User: My target is a dinitrogenase iron-molybdenum cofactor biosynthesis protein from Thermoplasmata, and my binder is an antibody Fv.

Target: MKVCIPTASDGGLEDEISEHFGRASTFTIVDLDSGETKVIRNESVHMGGKIYPPEIMAREKVDAMICKGIGVKALFRFSELGIDVYIAEGGKVREILESFKRGDLKKADTGDTCPGHRGY

Starting design: VH: EVQLVESGGGLVQPGGSLRLSCAASGFSVSDGSIHWVRQAPGKGLEWVASINLVLGWTSYADSVKGRFTISADTSKNTAYLQMNSLRAEDTAVYYCARIASSSSDSGEYEYYWGQGTLVTVSS VL: DIQMTQSPSSLSASVGDRVTITCRASQSISNNLAWYQQKPGKAPKLLIYSYNTLQSGVPSRFSGSRSGTDFTLTISSLQPEDFATYYCQQRWLDPYTFGQGTKVEIK

Co-folded model of the target and the binder:
């Protein structure tokens, strides 16, 4: 399975999770079965060829995205693309992925079509 | 050619210890994950443990935590399952298995299984 | 832990029959489900990973599908070599649990 973490700088297992997934410098994509790591630059900031983070991750066949926070609209878009979203409090990619694998991260959930207590 | 060969099975008394080996050829154990899966006689499959040297992870089923230790020796291209405090319910055929990327670009995988080694825990 | 409920536990079928086996996860596992075939005295053989991707060398009569947490293995036209026990496995979160198995027997 492939997990994507928006990363603050050059990416990789030792980089930090970005504060805002949509404005991350890079996406670090890790295959948790093989350990293979891929880093891509966030192209979503280019106006002329608009592609947004959920579509970038779907193109890369990501199964889960882990971020520090997400809005309801973005969460719904990930759900439409079959990408599960999880919340981490911060830290390095390697440590966050270990917590994910143990089931220690909370899955983001809209619950329904109404704005809920999630606040995004 | 990818191969996994298990060894180290045998008869042991309750409370005893065994070390199983999973000798790999055609790939490096440092390139992915190795899993141990067991099957008690006439029963289904049970995942036991895994190691991923790329990510630096080990993981265990609750039934074996604190008694079993998975490890690997990259110089011998071999994974190990150290089994301590063995119980009758640990009697099973033990398989090692590997998951590998078949292509760096496609997200495709190849799964490989050894032939198994029998562990019998009996008084 | 994620429970995998596999059904039926056994079935009898004839060569040429369409066979379906289901697996239900106790929670979301995304697409991360594998199907295995096992014959007596042999190691399990992977058939399908990522719920619907055929392993290299697996005949196209095998297919997988998903509806939420319900997963289905289908054999479109059963062949003599397909009489075996079939297992599902989730590979999403530790521990990587298996279903209880389905024995497919000659009618």
């Amino acid at each position: 399975m492939k997990v994507c973490i928006p990363t603050a700088s050059d990416g990789g297992l030792e980089d930090e999770i970005s504060e805002h997934f949509g404005r991350a410098s890079t996406f670090t994509i890790v295959d948790l079965d093989s350990g293979e790591t891929k880093v891509i630059r966030n192209e979503s900031v280019h106006m002329g060829g608009k592609i947004y983070p959920p579509e970038i991750m779907a193109r890369e066949k990501v199964d889960a995205m882990i971020c520090k926070g997400i809005g309801v609209k973005a969460l719904f878009r990930f759900s439409e693309l079959g990408i599960d979203v999880y919340i981490a409090e911060g830290g390095k990619v390697r440590e966050i992925l270990e917590s994910f694998k143990r089931g220690d991260l909370k899955k983001a959930d809209t619950g329904d079509t109404c704005p809920g207590h999630r606040g995004y | 050619e990818v191969q996994l060969v298990e060894s180290g099975g045998g008869l042991v008394q309750p409370g005893g210890s065994l070390r199983l080996s999973c000798a790999a050829s055609g790939f490096s154990v440092s390139d992915g994950s190795i899993h141990w899966v067991r099957q008690a006689p006439g029963k289904g499959l049970e995942w036991v443990a895994s190691i991923n040297l790329v990510l630096g992870w080990t993981s265990y089923a609750d039934s074996v935590k604190g008694r079993f230790t998975i490890s690997a020796d990259t110089s011998k291209n071999t994974a190990y399952l150290q089994m301590n405090s063995l119980r009758a319910e640990d009697t099973a055929v033990y398989y090692c298995a590997r998951i590998a990327s078949s292509s760096s670009d496609s997200g495709e995988y190849e799964y490989y299984w050894g032939q198994g080694t029998l562990v019998t825990v009996s008084s | 832990d994620i429970q995998m409920t596999q059904s039926p536990s056994s079935l009898s079928a004839s060569v040429g029959d369409r066979v379906t086996i289901t697996c239900r996860a106790s929670q979301s596992i995304s697409n991360n489900l594998a199907w295995y075939q096992q014959k007596p005295g042999k190691a399990p053989k992977l058939l399908i990973y990522s719920y619907n991707t055929l392993q290299s060398g697996v005949p196209s009569r095998f297919s997988g599908s998903r509806s939420g947490t319900d997963f289905t293995l289908t054999i479109s036209s059963l062949q003599p070599e397909d009489f075996a026990t079939y297992y599902c496995q989730q590979r999403w979160l530790d521990p990587y649990t298996f279903g209880q198995g389905t024995k497919v027997e000659i009618k």

What is the site like?

Reply: It combines acidic target residues (D31, D33, D63, D84), hydrophobic ones such as L13 and L32, and a helix carrying R94, L97, E98, F100 and K101. Numbering runs sequentially along each chain rather than following an antibody scheme. All structures and binding effects here are predicted, not measured.

User: What does heavy-chain E108->T/light-chain S30->N do?

Reply: This candidate scores above the start and becomes the working design. Light-chain S30 only grazes the target, whereas asparagine hydrogen-bonds to target D84 and the backbone of D63 and G82. Light-chain W92 also gains a hydrogen bond to target Y86. Heavy-chain position 108 makes no lasting contact either way, so the asparagine is the likelier contributor, though the pair doesn't isolate it.

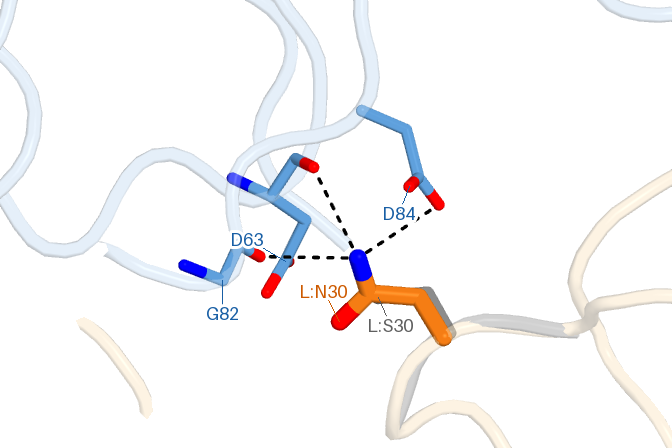
Light-chain S30->N beside target D63, G82 and D84, with the old side chain gray, the new one orange and target residues blue. Each close-up shows one of several predicted models, with close polar atoms joined by dashes; the discussion ignores those that don't recur across predictions.

User: And heavy-chain S33->Y/heavy-chain L55->I/light-chain N32->D?

Reply: It ranks far worse than the working design. Beforehand, heavy-chain S33 hydrogen-bonds to the target's D33 backbone, heavy-chain L55 rests against target L32 and G35, and light-chain N32 makes only marginal contact. The mutated antibody cannot be placed reliably, so no new contacts reveal which mutation is responsible.

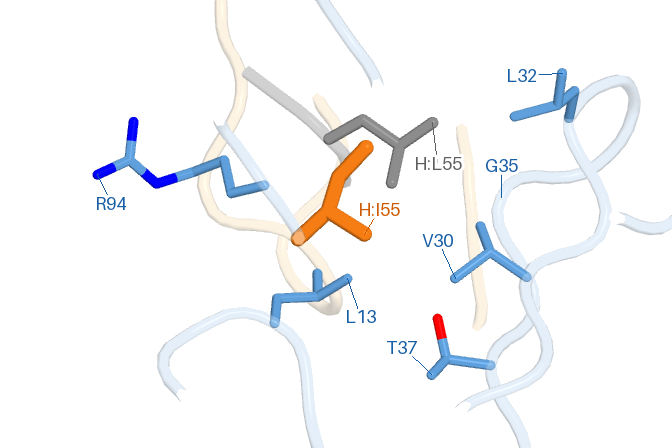
Heavy-chain L55->I among target L13, V30, L32, G35 and R94.

User: What about light-chain N30->I?

Reply: Predicted binding is much weaker. Isoleucine lies against target D84, but its side chain cannot make asparagine's hydrogen bonds. Light-chain D94 also loses a salt bridge to target K101. This acidic patch seems to need a polar partner.

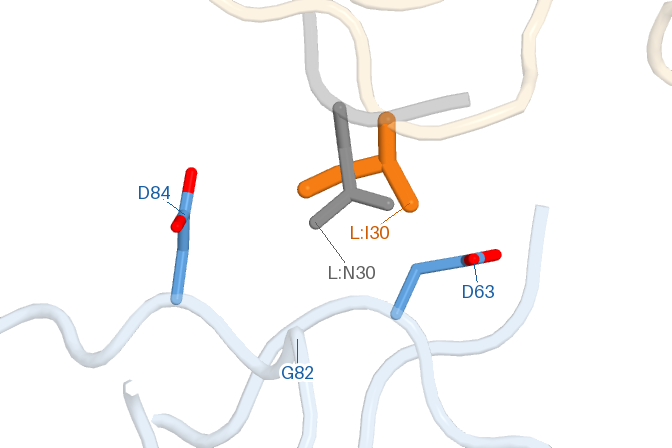
Light-chain N30->I with target D63, G82 and D84.

User: How does heavy-chain W57->F fare?

Reply: It ranks better and is carried forward. Phenylalanine keeps tryptophan's contacts with target L97, E98 and K101 while trading L32 for R94, and heavy-chain L55 now reaches target V30. The smaller ring may settle more easily against the helix in this background.

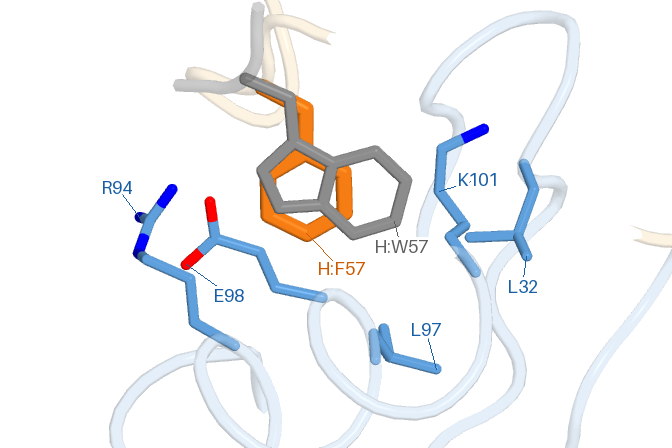
Heavy-chain W57->F beside target L32, R94, L97, E98 and K101.

User: And heavy-chain L55->Y?

Reply: It scores below the working design. Tyrosine retains leucine's contacts with target L13, V30 and L32 but loses G35. Hydrogen bonds from heavy-chain N52 to target D33 and from light-chain Y96 to target K101 also disappear, suggesting that the extra bulk shifts the fit.

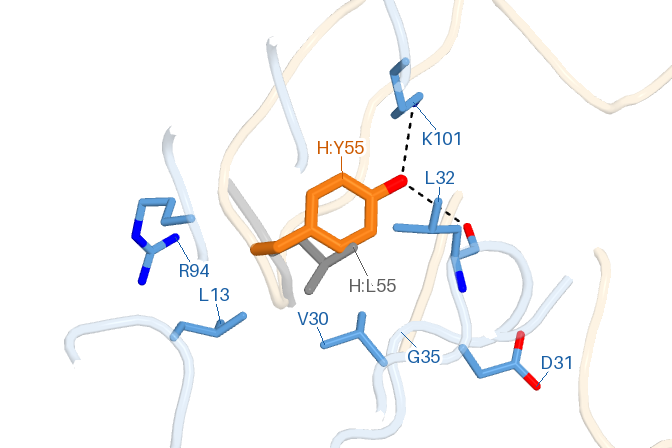
Heavy-chain L55->Y among target L13, V30, L32, G35 and R94.

User: What happens with heavy-chain F57->R?

Reply: The candidate is predicted to bind far more weakly. Phenylalanine lies along the target helix, whereas the arginine version has no dependable modelled position. Plausibly, a positive charge is unwelcome near target R94 and K101, despite the neighboring E98.

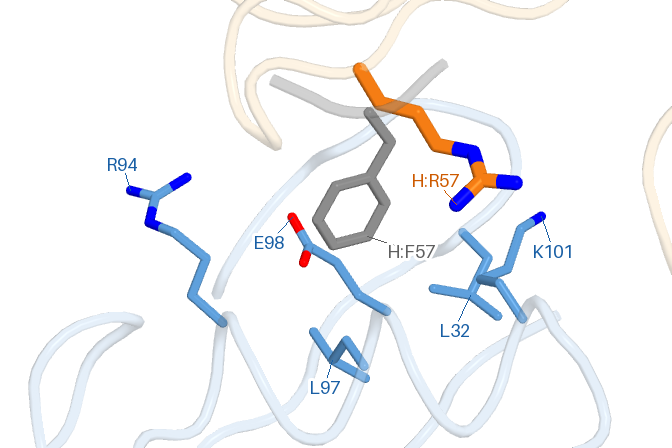
Heavy-chain F57->R with target L32, R94, L97, E98 and K101.

User: How about light-chain L93->Q?

Reply: It ranks about the same, so leucine stays. Leucine touches target F100, K101 and G103; glutamine keeps G103 and hydrogen-bonds to the F100 backbone. The polar contact may roughly repay the lost packing.

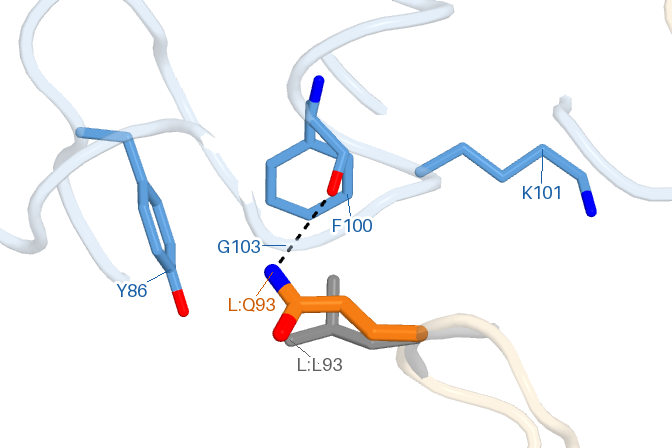
Light-chain L93->Q beside target Y86, F100, K101 and G103.

User: What does heavy-chain N52->L/heavy-chain F57->W/light-chain Y96->S do?

Reply: It is predicted to bind more tightly, and all three mutations enter the working design. Heavy-chain position 52 exchanges a hydrogen bond to the target's D33 backbone for packing along D33, S34 and G35. The restored tryptophan regains target L32 and hydrogen-bonds to E98. Light-chain position 96 gives up its hydrogen bond to target K101, while light-chain R91 and W92 gain backbone hydrogen bonds to that lysine. Since tryptophan earlier ranked worse than phenylalanine, context may matter, and no single mutation can take the credit.

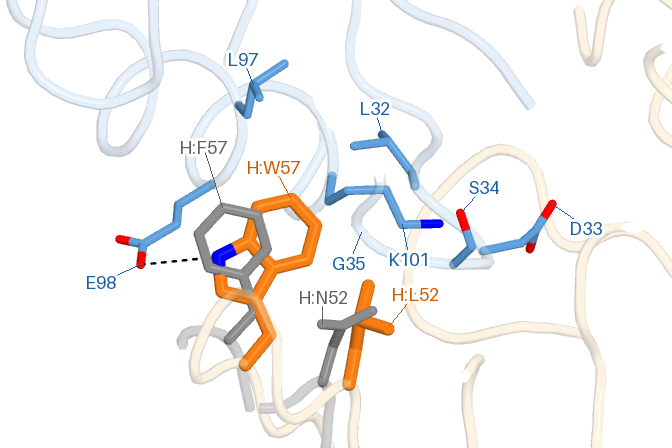
Heavy-chain F57->W/heavy-chain N52->L with target L32, D33, S34, G35, L97, E98 and K101.

User: And heavy-chain S33->E/heavy-chain D105->G/light-chain R91->L?

Reply: This scores far below the working design. Target D33 previously has a backbone hydrogen bond with heavy-chain S33 and a salt bridge with light-chain R91, while heavy-chain D105 just brushes target K2. No trustworthy complex emerges for the candidate. Removing a positive charge and adding a negative one near that aspartate could explain it, but the effects aren't separated.

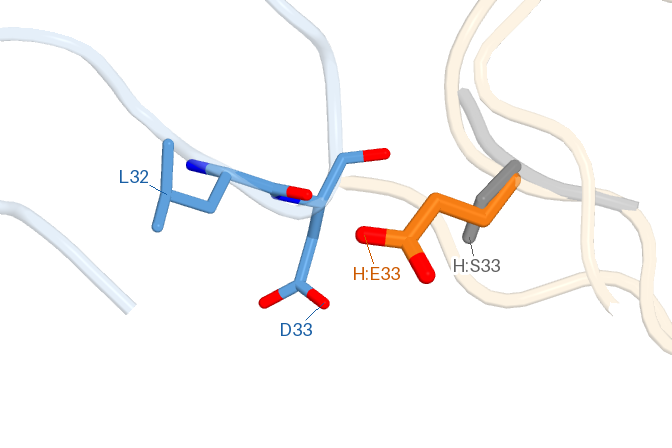
Heavy-chain S33->E, overlaid on the earlier design's pose, beside target L32 and D33.

User: What about heavy-chain D105->V/light-chain S28->A?

Reply: The ranking is essentially unchanged, and neither mutation is kept. Valine drops the faint contact with target K2. Alanine loses serine's hydrogen bond to target D84 and only skims K107, so that bond appears dispensable.

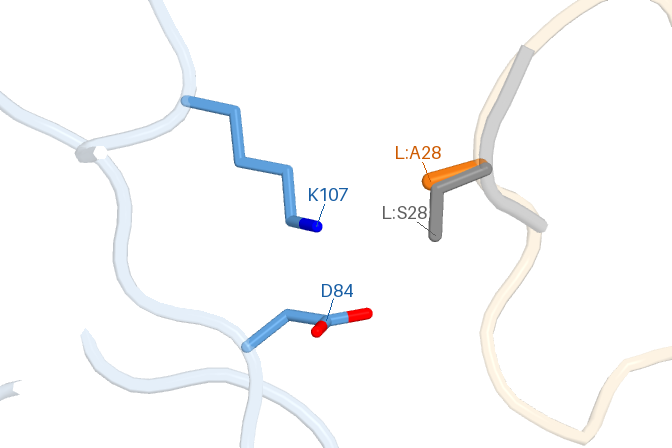
Light-chain S28->A near target D84 and K107.

User: How does heavy-chain W57->L/heavy-chain S101->I fare?

Reply: It scores about level with the working design, which stays. Of tryptophan's target neighbors, leucine keeps only E98. Isoleucine replaces serine's hydrogen bond to target D31 with packing against D31, S34 and E36. The mutations could offset each other, or both could matter little.

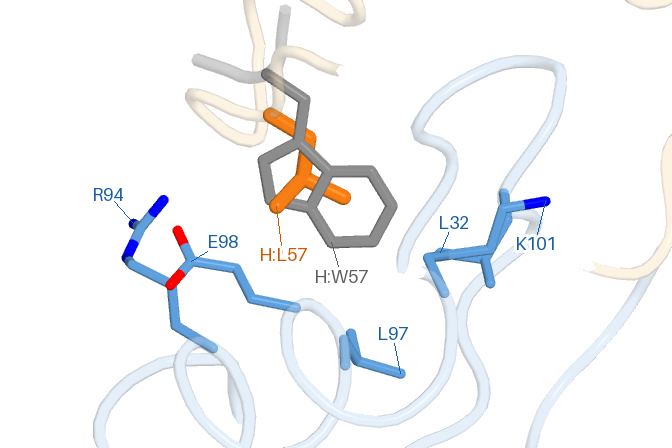
Heavy-chain W57->L beside target L32, R94, L97, E98 and K101.

User: And heavy-chain V54->Y/light-chain S28->K/light-chain W92->I?

Reply: Much weaker binding is predicted. Light-chain W92 spans target M1, D63, A64, Y86 and F100, whereas isoleucine reaches only M1, and nearby light-chain residues lose contacts too. The new lysine sits near the similarly charged target K107. Heavy-chain position 54 touches target G35 either way. Losing the broad ring is a likely cause, though repulsion may contribute.

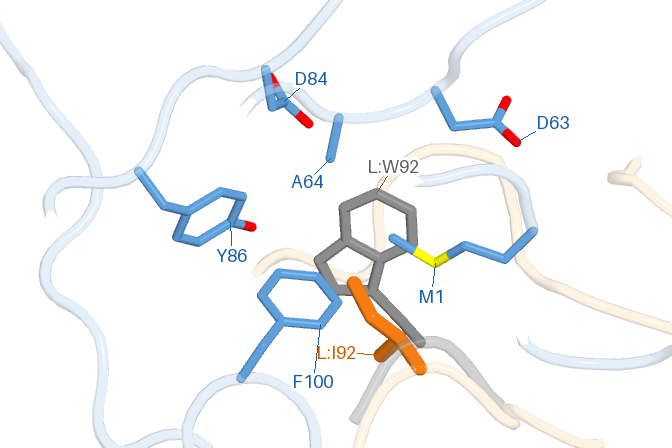
Light-chain W92->I among target M1, D63, A64, D84, Y86 and F100.

User: What happens with light-chain N30->R/light-chain R91->I?

Reply: The pair ranks far worse. Arginine at position 30 keeps the hydrogen bond to the target's G82 backbone but loses those to D63 and D84. Isoleucine preserves the backbone bond to target K101 but cannot form the salt bridge with D33. Either loss could matter, and a positive charge beside the acidic patch doesn't rescue this candidate.

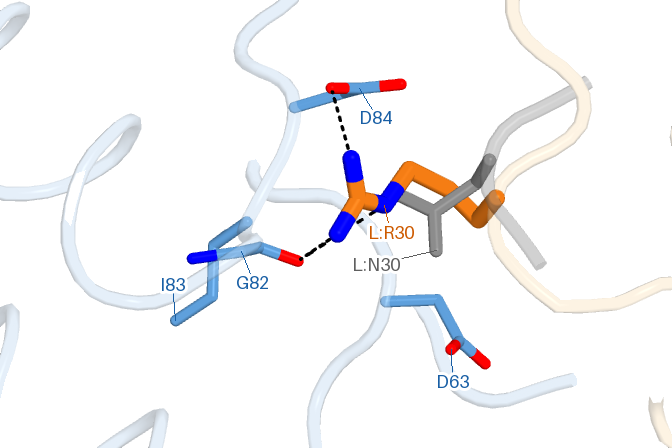
Light-chain N30->R with target D63, G82, I83 and D84.

User: How about light-chain N30->D?

Reply: It scores below the working design. Aspartate resembles asparagine in shape and still touches target D84, but it lacks the donor amide and puts negative charge near D63 and D84. Lost hydrogen bonds and repulsion probably both count.

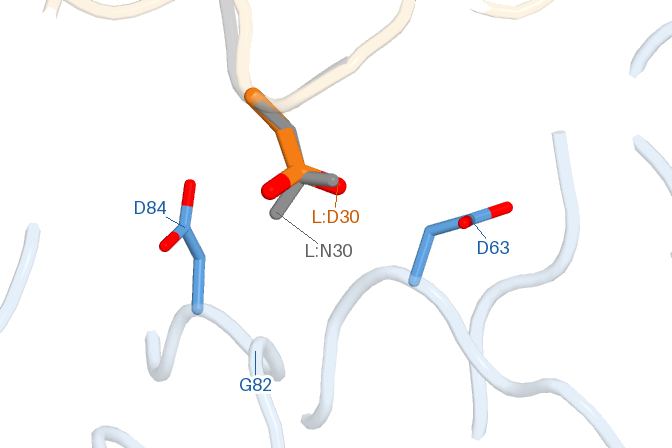
Light-chain N30->D beside target D63, G82 and D84.

User: And heavy-chain W57->L alone?

Reply: Predicted binding is about the same, so tryptophan remains. Leucine again touches only target E98. Heavy-chain G32 gains a backbone hydrogen bond with target S34, while heavy-chain S101 loses its bond to target D31. Tryptophan's extensive contacts apparently overstate how necessary it is.

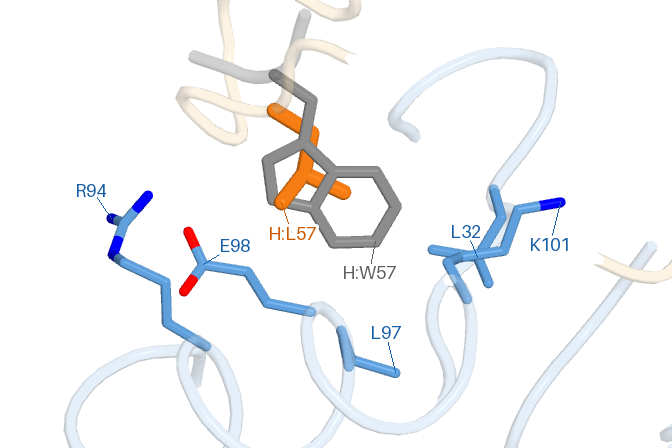
Heavy-chain W57->L with target L32, R94, L97, E98 and K101.

User: Which design is best overall?

Reply: The one carrying heavy-chain N52->L/heavy-chain E108->T/light-chain S30->N/light-chain Y96->S. It ranks far better than the start, and its interface is predicted with confidence.

Final design: VH: EVQLVESGGGLVQPGGSLRLSCAASGFSVSDGSIHWVRQAPGKGLEWVASILLVLGWTSYADSVKGRFTISADTSKNTAYLQMNSLRAEDTAVYYCARIASSSSDSGTYEYYWGQGTLVTVSS VL: DIQMTQSPSSLSASVGDRVTITCRASQSINNNLAWYQQKPGKAPKLLIYSYNTLQSGVPSRFSGSRSGTDFTLTISSLQPEDFATYYCQQRWLDPSTFGQGTKVEIK

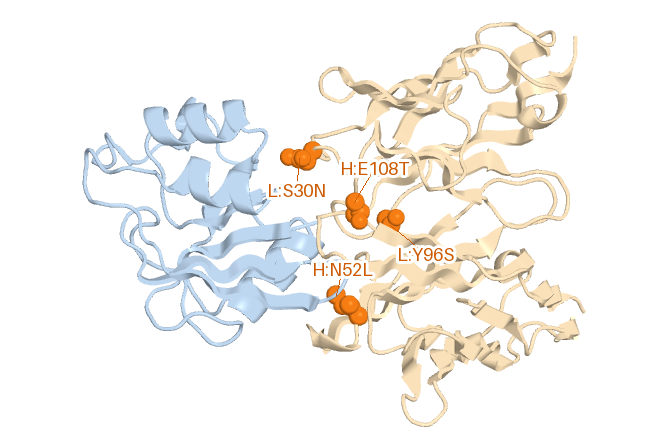
The whole final complex, with the target pale blue, the binder pale orange and side chains that differ from the start as orange spheres.

User: What does this target want from a binder?

Reply: The predictions most clearly favor a compact, neutral hydrogen-bond donor at light-chain position 30: asparagine, facing target D63, G82 and D84. They also favor light-chain W92's broad ring against target Y86 and F100, and positive light-chain R91 with small heavy-chain S33 at target D33, although that evidence comes from combined mutations.

On the heavy chain, leucine is preferred to tyrosine at position 55, and L52 along the target's D33 to G35 loop belongs to the best combination. Position 57 accepts tryptophan, phenylalanine or leucine against the helix. Light-chain positions 28 and 93 appear to tolerate alanine and glutamine, respectively.

The predictions argue against arginine at heavy-chain 57, against isoleucine or aspartate at light-chain 30, and against combinations that remove light-chain R91's charge or W92's ring.